# Helix by helix against an oxidase N-terminal domain

The target is the pyridoxamine 5'-phosphate oxidase N-terminal domain-containing protein from Caryophanon.

Target sequence: MSTVQEKALTILQNERIGTLATVYDGKPYARYMTFHNEGFTLYTVTAKNTEKVHDLSQNPHTHILYGYENNGLLEEFLEIEANVTEYDDSTIKEQFVQQFRDDYFADPSEMLVLKITPTRMRIMNKSGNHQEEVPLP

Starting binder, the first template: SDVDRLEDLVHMLAHAREQKRNLTKFMAILRKGIKAAKKSGNKKLARKLERMLRERAERYVRLTKRAVALKAAMAVVKARMRASQ

Structure prediction before any mutation:
Amino acid sequence: MSTVQEKALTILQNERIGTLATVYDGKPYARYMTFHNEGFTLYTVTAKNTEKVHDLSQNPHTHILYGYENNGLLEEFLEIEANVTEYDDSTIKEQFVQQFRDDYFADPSEMLVLKITPTRMRIMNKSGNHQEEVPLP
Amino acid sequence: SDVDRLEDLVHMLAHAREQKRNLTKFMAILRKGIKAAKKSGNKKLARKLERMLRERAERYVRLTKRAVALKAAMAVVKARMRASQ
């Protein structure tokens, strides 16, 4: 594993929050999401009857700004291009349900997991210049 | 929709909480650095670090107020969702 890959994994493991972009009718939409990583793959959970689920069913491409405002100890964050698929995994869903227990907003049966498979990842700094391309497996 | 709005607010609150957690860690590092700078007689460094600490403390206060506002907004949405069932 390269030094660049190790840095990216550190950011993925230490940050939880990013924006998730979707497209509907040629227009972009974005919102903050909470993520869990396994290696370079990201997961999140959402209610089935949300606009983002509909948008992604029509166009699975996304872009994520990951850890921009959350890496207060570091100047670096991630830009991630990815494809999103619905993912049937009760273990990941239960991890998210436990995490949001006090703020729980939906019955777990009404929720689904989104698997986010990166196609390009870059480590960026807050000065706005590109620092490093992350080789993906 | 109210489900979309509530989910957005949940993640915004999680974001604010994570930012506060990171600030707590950074402020602890700054406090240790200030102590060390004062012990070594480096007053210029101590004043620089104290300025950084104040800026982070102010941000922490703003995030605390934001979290309160987000929880209030969530309560309104939850009440609206219950009234429509």
């Amino acid at each position: 594993m390269s030094t660049v890959q190790e840095k990216a994994l550190t950011i993925l493991q230490n940050e939880r929050i990013g924006t998730l972009a979707t497209v509907y009718d040629g227009k972009p939409y974005a919102r903050y999401m909470t993520f869990h990583n396994e290696g370079f793959t990201l997961y999140t959970v959402t209610a089935k009857n949300t606009e983002k689920v509909h948008d992604l069913s029509q166009n699975p491409h996304t872009h994520i700004l990951y850890g921009y405002e959350n890496n207060g100890l570091l100047e670096e964050f991630l830009e991630i291009e990815a494809n999103v698929t619905e993912y049937d995994d009760s273990t990941i869903k239960e991890q998210f349900v436990q995490q949001f227990r006090d703020d729980y907003f939906a019955d777990p049966s009404e929720m689904l997991v989104l698997k986010i498979t990166p196609t390009r990842m870059r480590i960026m700094n807050k000065s706005g210049n590109h620092q490093e391309e992350v080789p993906l497996p | 929709s109210d489900v979309d709005r509530l989910e957005d607010l949940v993640h915004m609150l999680a974001h604010a909480r994570e930012q506060k957690r990171n600030l707590t860690k950074f402020m602890a590092i700054l406090r240790k650095g200030i102590k060390a700078a004062k012990k070594s007689g480096n007053k210029k460094l101590a004043r620089k670090l104290e300025r950084m600490l104040r800026e982070r403390a102010e941000r922490y206060v703003r995030l605390t107020k934001r979290a309160v506002a987000l929880k209030a907004a969530m309560a309104v949405v939850k009440a609206r969702m219950r009234a429509s069932q």

Structures and outcomes alike are computed here: every change in binding is a prediction, and none has been measured.

## Helix 1 against T50, F100 and D103

Round 1 makes the mutations D4Y, near the start of binder helix 1, and R59N, on helix 2. With both in place, predicted binding to the target is weaker than for the template, which stays. D4 packs on target T50 and E51 and hydrogen-bonds to the backbone of E51, despite sitting near that residue's negative charge. Y4 keeps only T50. The lost polar contact probably costs something, though R59N came along, at a position with no steady contact before or after.

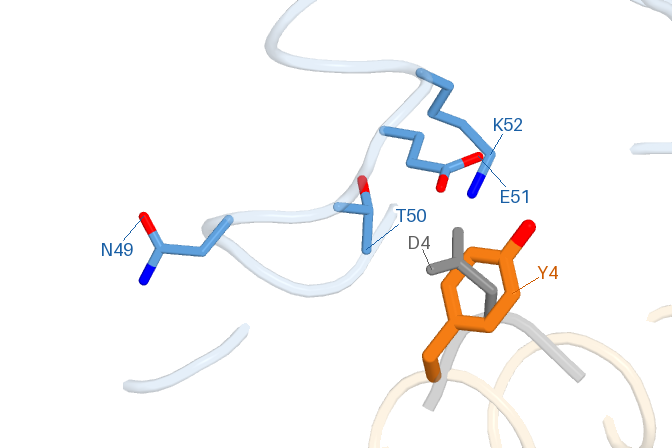
The D4Y mutation beside target residues N49, T50, E51 and K52, with the old side chain gray, the new one orange and the target blue. Here and below, any dashes link polar atoms that lie close in one sampled model; a bond that most other predictions lack is treated as absent in the text.

Round 2 evaluates V10F and R17Q, both on helix 1. This binder is predicted to bind about as strongly as the template, which is kept. V10 packs on target F100; the larger, aromatic F10 reaches F96, F100, D103 and Y104. Q17 gives up R17's salt bridge with D103, but binder K71 forms one there instead, while H11 lets go of F100. Gains and losses may simply offset each other.

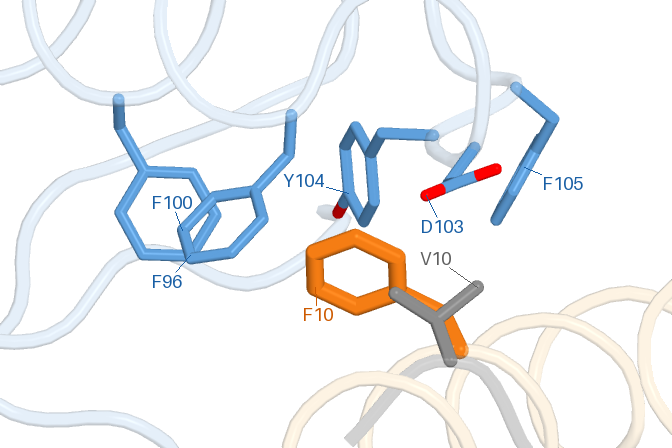
The V10F mutation among target residues F96, F100, D103, Y104 and F105.

Round 3 pairs R17Q with N22L, further along helix 1. The variant is annotated as affinity-preserving, by prediction, and the template does not change. The salt bridge to D103 goes again, this time with no replacement. N22 has only slight contact with target E15, N70, N71 and L73, whereas L22 packs on E69. Perhaps neither original side chain contributes much in this template, but the pair cannot separate them.

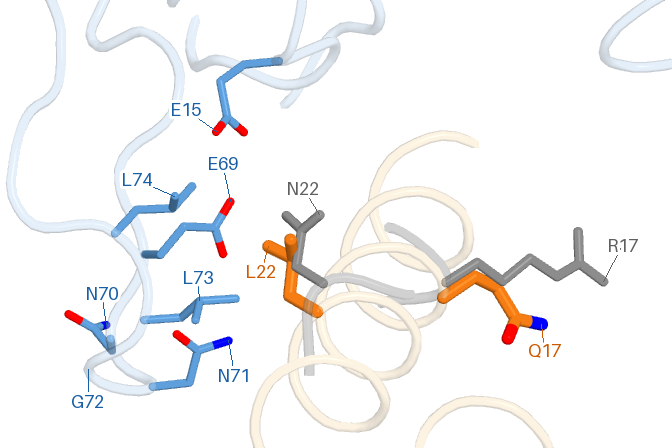
The N22L and R17Q mutations near target residues E15, E69, N70, N71, G72, L73 and L74.

Round 4 returns to position 4 with D4E, joined by R21K. Looking at the two together, the predicted binding verdict is neutral, and the template stays. E4 still packs on T50 and still hydrogen-bonds to the backbone of E51, losing only the packing on E51. R21 has little more than a glancing contact with target N14, and K21 has none. The likely reason for the small effect is that glutamate keeps aspartate's charge and its polar contact.

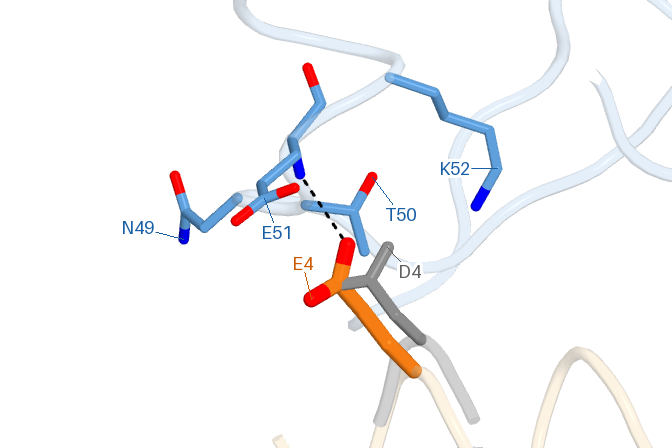
The D4E mutation beside target residues N49, T50, E51 and K52.

Round 5 tries D4R and E7Q, one helical turn apart. With these in place, predicted binding is much weaker than for the template, which is retained. In the template, E7 packs on target T46, hydrogen-bonds to it and to the backbone of A47, and forms a salt bridge with K52. The model finds no position for the variant that it trusts, so there are no new contacts to compare. Losing the negative charge opposite K52 is a plausible part of the cost, but D4R may share it.

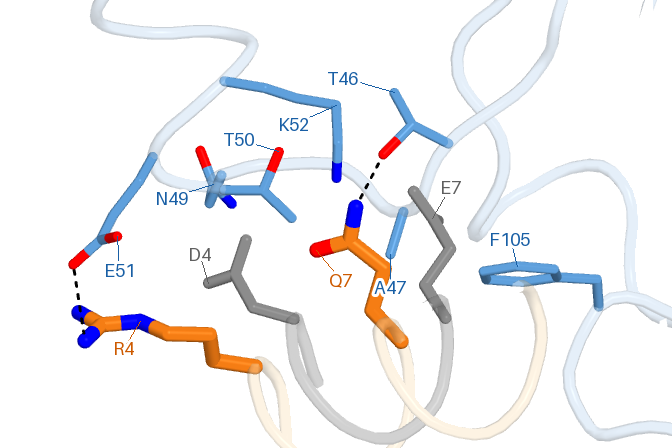
The E7Q and D4R mutations near target residues T46, A47, N49, T50, E51, K52 and F105.

## Around E15, E69 and Y32

Round 6 evaluates Q19A and N22D, in the second half of helix 1. This binder is predicted to bind more weakly than the template, which stays. Q19 hydrogen-bonds with target E69, and A19 has no steady contact. D22 places a negative charge close to the target's own E15. Repulsion there and the lost hydrogen bond are both reasonable suspects, and the round does not tell them apart.

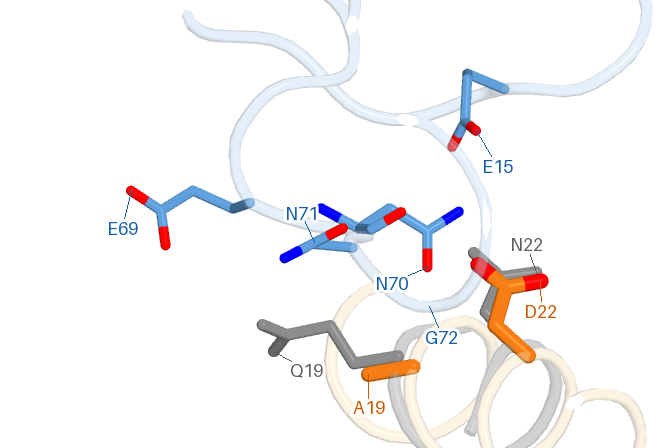
The N22D and Q19A mutations near target residues E15, E69, N70, N71 and G72.

Round 7 combines H11N and E18Q, also on helix 1. The variant is annotated as affinity-enhancing, a plain predicted gain, and it becomes the new template. N11 keeps H11's packing on target Y32 and M33 and its hydrogen bonds to T34, side chain and backbone, while giving up packing on T34 and F100. E18 sits near E15, negative beside negative; Q18 instead hydrogen-bonds to the backbone of N14 and packs on I17. Nearby, N22 now hydrogen-bonds with E15, and R56 on helix 2 with the backbone of N71. Removing a like charge beside E15 probably helps, though H11N is not isolated.

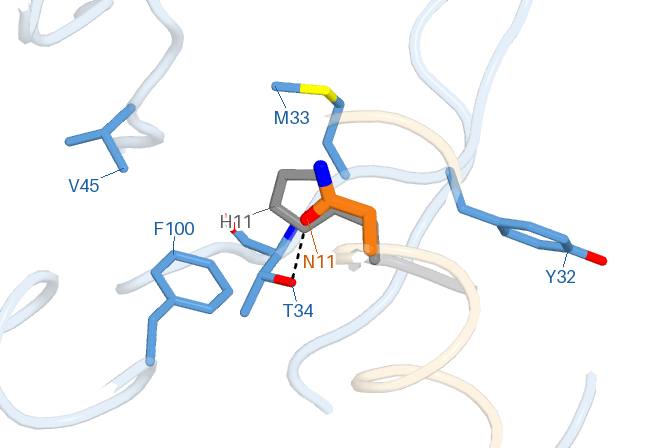
The H11N mutation facing target residues Y32, M33, T34, V45 and F100.

Round 8 takes that template and makes Q18L and R56T. Looking at this pair, the predicted binding verdict is unfavorable, and the template is kept. L18 packs on target R16 but loses the hydrogen bond to the backbone of N14 and the packing on I17. T56 loses the hydrogen bond to the backbone of N71, and N22 no longer bonds with E15. Leucine's side chain cannot hydrogen-bond, which likely hurts here, but R56T may matter as much.

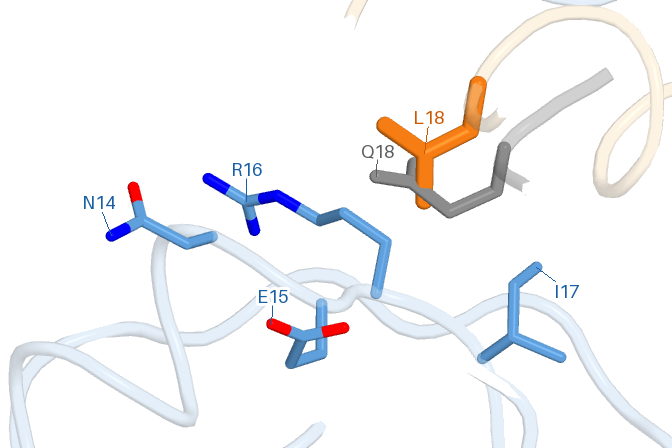
The Q18L mutation near target residues N14, E15, R16 and I17.

## E7, N11 and the far end of helix 2

Round 9 makes E7A and L23D, at opposite ends of helix 1. With them in place, predicted binding is weaker than for the template, which stays. E7 here hydrogen-bonds with target T46 and Y104 and the backbone of A47, and pairs with K52; A7 retains only faint contacts. D23 loses L23's packing on N71. N11 also loses Y32 and its hydrogen bonds to T34. The small, uncharged alanine cannot replace E7's polar contacts, a probable cause that L23D keeps from being certain.

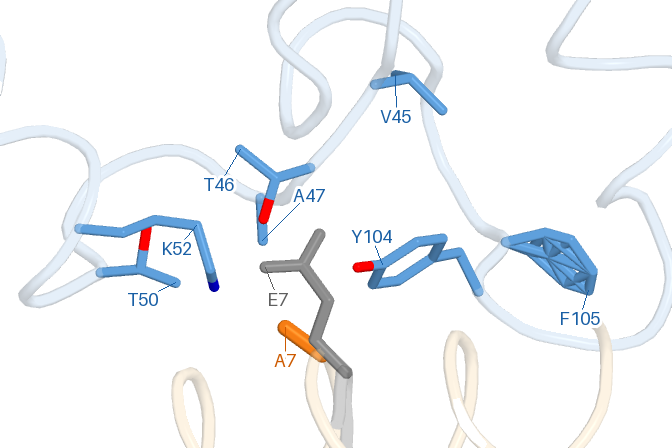
The E7A mutation near target residues V45, T46, A47, T50, K52, Y104 and F105.

Round 10 evaluates N11H, which restores the starting residue, with N22M. This binder is predicted to bind more weakly than the template, which remains in place. H11 regains packing on target T34 and F100 and keeps the hydrogen bonds to T34, so its own contacts do not explain the drop. M22 loses the hydrogen bond with E15 and the packing on N70 and L73, and R56 and R59 lose their bonds to N71. Swapping a polar side chain for a greasy one beside E15 is the likelier culprit, though not a proven one.

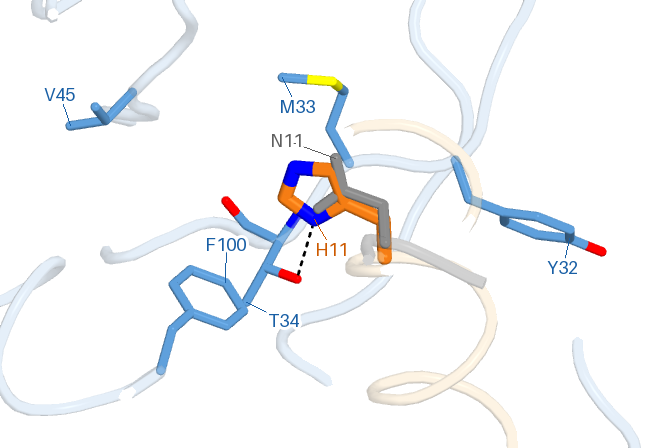
The N11H mutation facing target residues Y32, M33, T34, V45 and F100.

Round 11 introduces M12Q on helix 1 and K78R near the end of helix 2. The variant is annotated as affinity-enhancing, again a plain predicted gain, and it becomes the template. Q12 only brushes target Y32, where M12 had no steady contact. K78 has a slight contact with D102, while R78 hydrogen-bonds to the backbones of D102 and Y104. L6 and E7 shift their packing from Y104 to F105. Arginine's capacity for several hydrogen bonds may account for the gain, but M12Q could contribute.

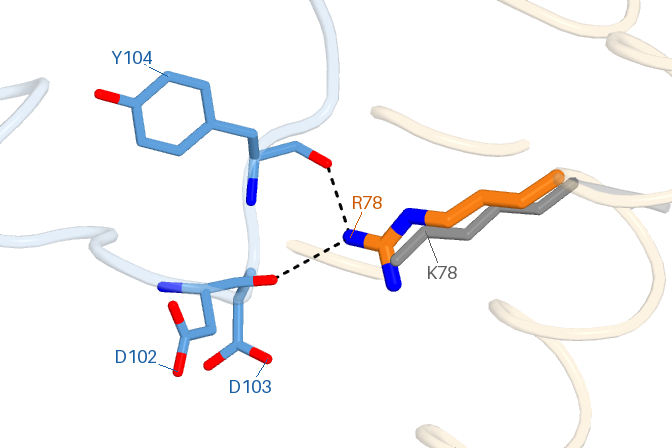
The K78R mutation near target residues D102, D103 and Y104.

## From the F100 patch to the E15 loop

Round 12 makes V10D and L23H, both on helix 1. Looking at the two, the predicted binding verdict is strongly unfavorable, and the template stays. V10 packs on target F100, D103 and F105. D10 gives up all three for packing and a salt bridge with R101. H23 loses L23's contact with N71, and R17 loses its salt bridge with D103. A charged side chain probably suits this aromatic patch badly, and the new salt bridge does not make up for it.

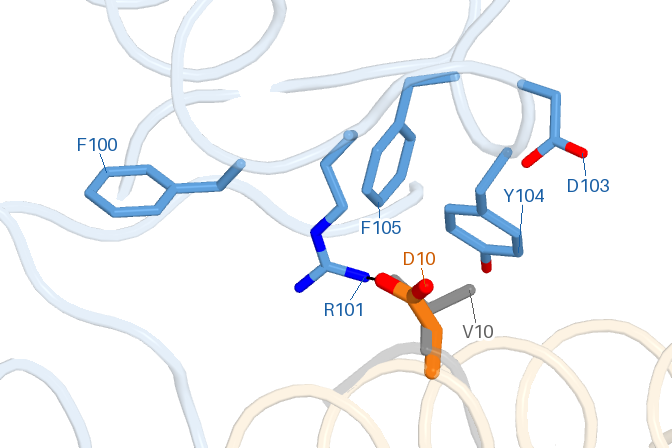
The V10D mutation near target residues F100, R101, D103, Y104 and F105.

Round 13 puts the starting glutamate back with Q18E and adds R56H on helix 2. With both in place, predicted binding is far weaker than for the template, which is kept. E18 still packs on target I17 but loses hydrogen bonds to the backbones of N14 and R16, and again sits near E15. H56 loses the backbone of N71, and N22 its bond with E15. Like charges meeting at E15 are a likely reason, with R56H as a possible accomplice.

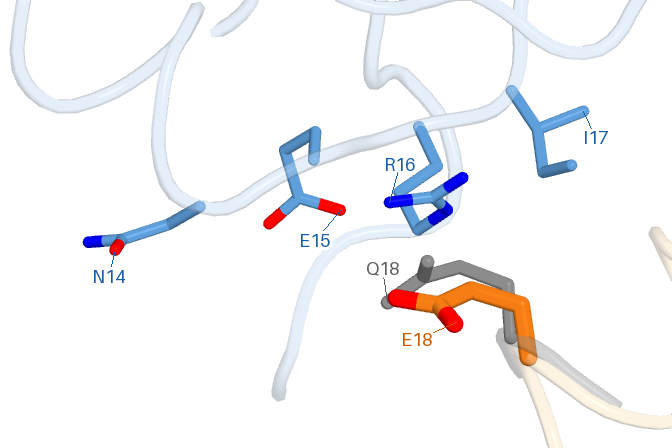
The Q18E mutation near target residues N14, E15, R16 and I17.

## F105, K52 and the middle of helix 1

Round 14 evaluates L6S and L13M. This binder is predicted to bind more weakly than the template, which stays. The contacts say little about why: S6 still packs on target F105, and position 13 only grazes D103 either way. R78 trades the backbone of Y104 for that of D103. Serine is smaller and more polar than leucine, so it may cover F105 less well.

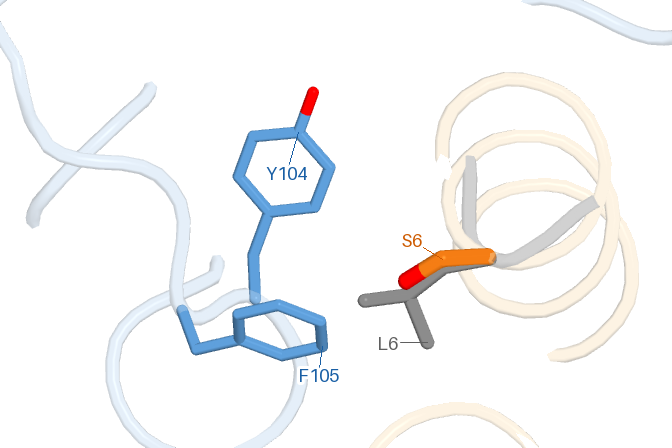
The L6S mutation near target residues Y104 and F105.

Round 15 combines L6K with F26L, toward the far end of helix 1. The variant is annotated as affinity-lowering, by prediction, and the template is unchanged. K6 hydrogen-bonds to the backbone of target Y104 but no longer packs on F105. L26 keeps F26's contact with G72 and loses L73. E7 also leaves F105, and R78 leaves Y104. The lost greasy contact with F105 is a plausible cause, but F26L is not ruled out.

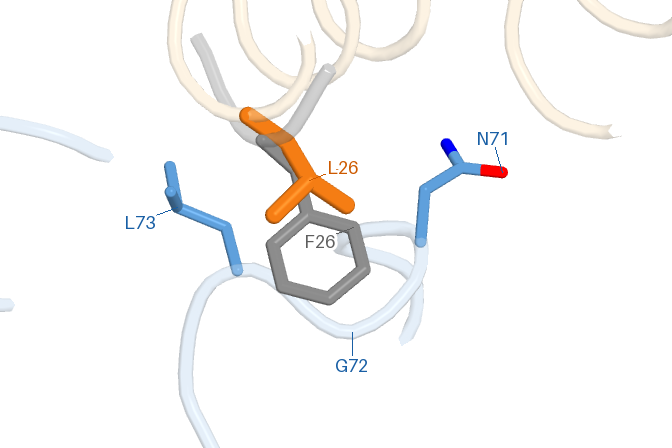
The F26L mutation near target residues N71, G72 and L73.

Round 16 makes E7K and D8H, neighbors on helix 1. Looking at this pair, the predicted binding verdict is strongly unfavorable, and the template is retained. E7 pairs with target K52, hydrogen-bonds with T46 and the backbone of A47, and packs on F105; D8 just grazes R31. The model again settles on no trustworthy position for the variant. Lysine at 7 would face K52 with the same positive charge, a likely source of trouble, although D8H also removes a negative charge near R31.

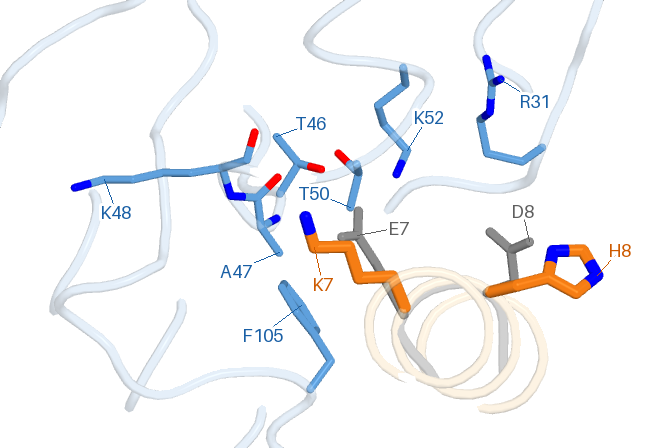
The E7K and D8H mutations, laid onto the earlier design's pose, near target residues R31, T46, A47, K48, T50, K52 and F105.

Round 17 tries V10K on helix 1 and R59D on helix 2. With these in place, predicted binding is far weaker than for the template, which stays. K10 still packs on target F100 but loses D103 and F105. D59 loses the hydrogen bond with N71, R17 its salt bridge with D103, and Q18 its bond to the backbone of N14. As with aspartate, a charge among the aromatic residues is probably costly, though R59D clouds the picture.

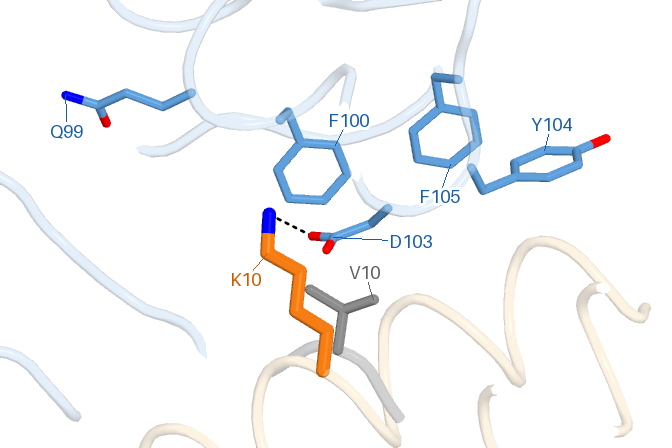
The V10K mutation near target residues Q99, F100, D103, Y104 and F105.

Round 18 evaluates A14Q and L23I, both on helix 1. This binder is predicted to bind about as strongly as the template, which is kept. A14 has slight contact with target I17 and T34; Q14 hydrogen-bonds with Q99 and packs on F100. I23 packs on N71 just as L23 does, as expected of two greasy side chains of equal size. Why Q14's added contacts bring no gain is not evident from the structure.

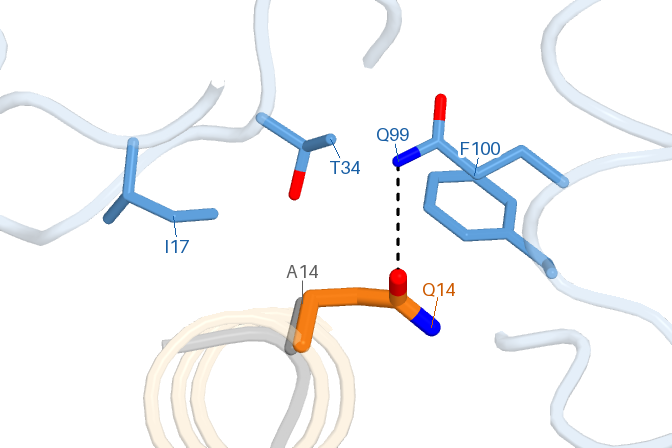
The A14Q mutation near target residues I17, T34, Q99 and F100.

## The assembled complex

The best design overall is the one from round 11, carrying H11N, M12Q, E18Q and K78R. It is predicted to bind far more strongly than the starting binder.

Final binder: SDVDRLEDLVNQLAHARQQKRNLTKFMAILRKGIKAAKKSGNKKLARKLERMLRERAERYVRLTKRAVALKAAMAVVRARMRASQ

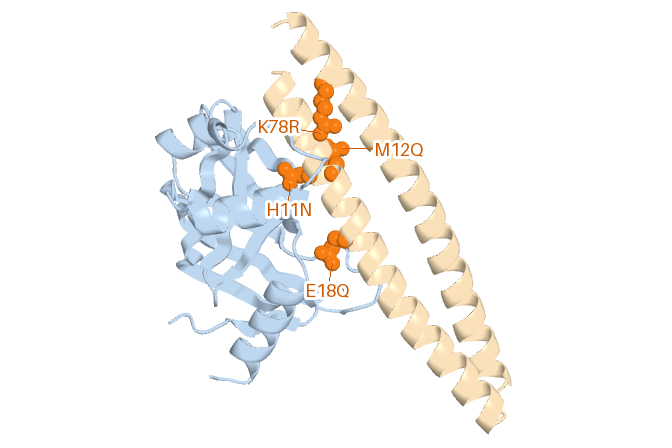
The whole final complex, with the target pale blue, the binder pale orange and the side chains that differ from the start as orange spheres.

## What this target wants from a binder

The predictions favor a helix 1 that is negative at its start, greasy where it meets the aromatic residues, and polar but uncharged near E15. Almost every round changes two positions, so these are patterns rather than isolated effects.

Position 7 wants glutamate, facing target K52, T46 and A47: glutamine, alanine and lysine all came in losing pairs. Position 4 wants a short acidic side chain that can reach the backbone of E51; glutamate does as well as aspartate, while tyrosine and arginine sat in weaker variants.

Position 10 wants an uncharged, greasy side chain against F100 and F105. Valine and phenylalanine look interchangeable, and both charged replacements coincided with large losses. Leucine at position 6 is the safer choice against F105, and leucine or isoleucine at 23 against N71.

Near E15, avoid adding negative charge. Glutamine at 18 is favored over glutamate and leucine, and asparagine at 22 seems worth keeping once it bonds with E15. Asparagine at 11 fares better than histidine in both comparisons, though always with a partner mutation. The R17 salt bridge with D103 looks dispensable in the starting binder; it was not tested on its own later.

On helix 2, arginine at 78 is favored for reaching the loop backbone at D102 and Y104. R56 and R59, which contact N71, are best left alone, since every variant that replaced them was predicted to be weaker, if never by their change alone.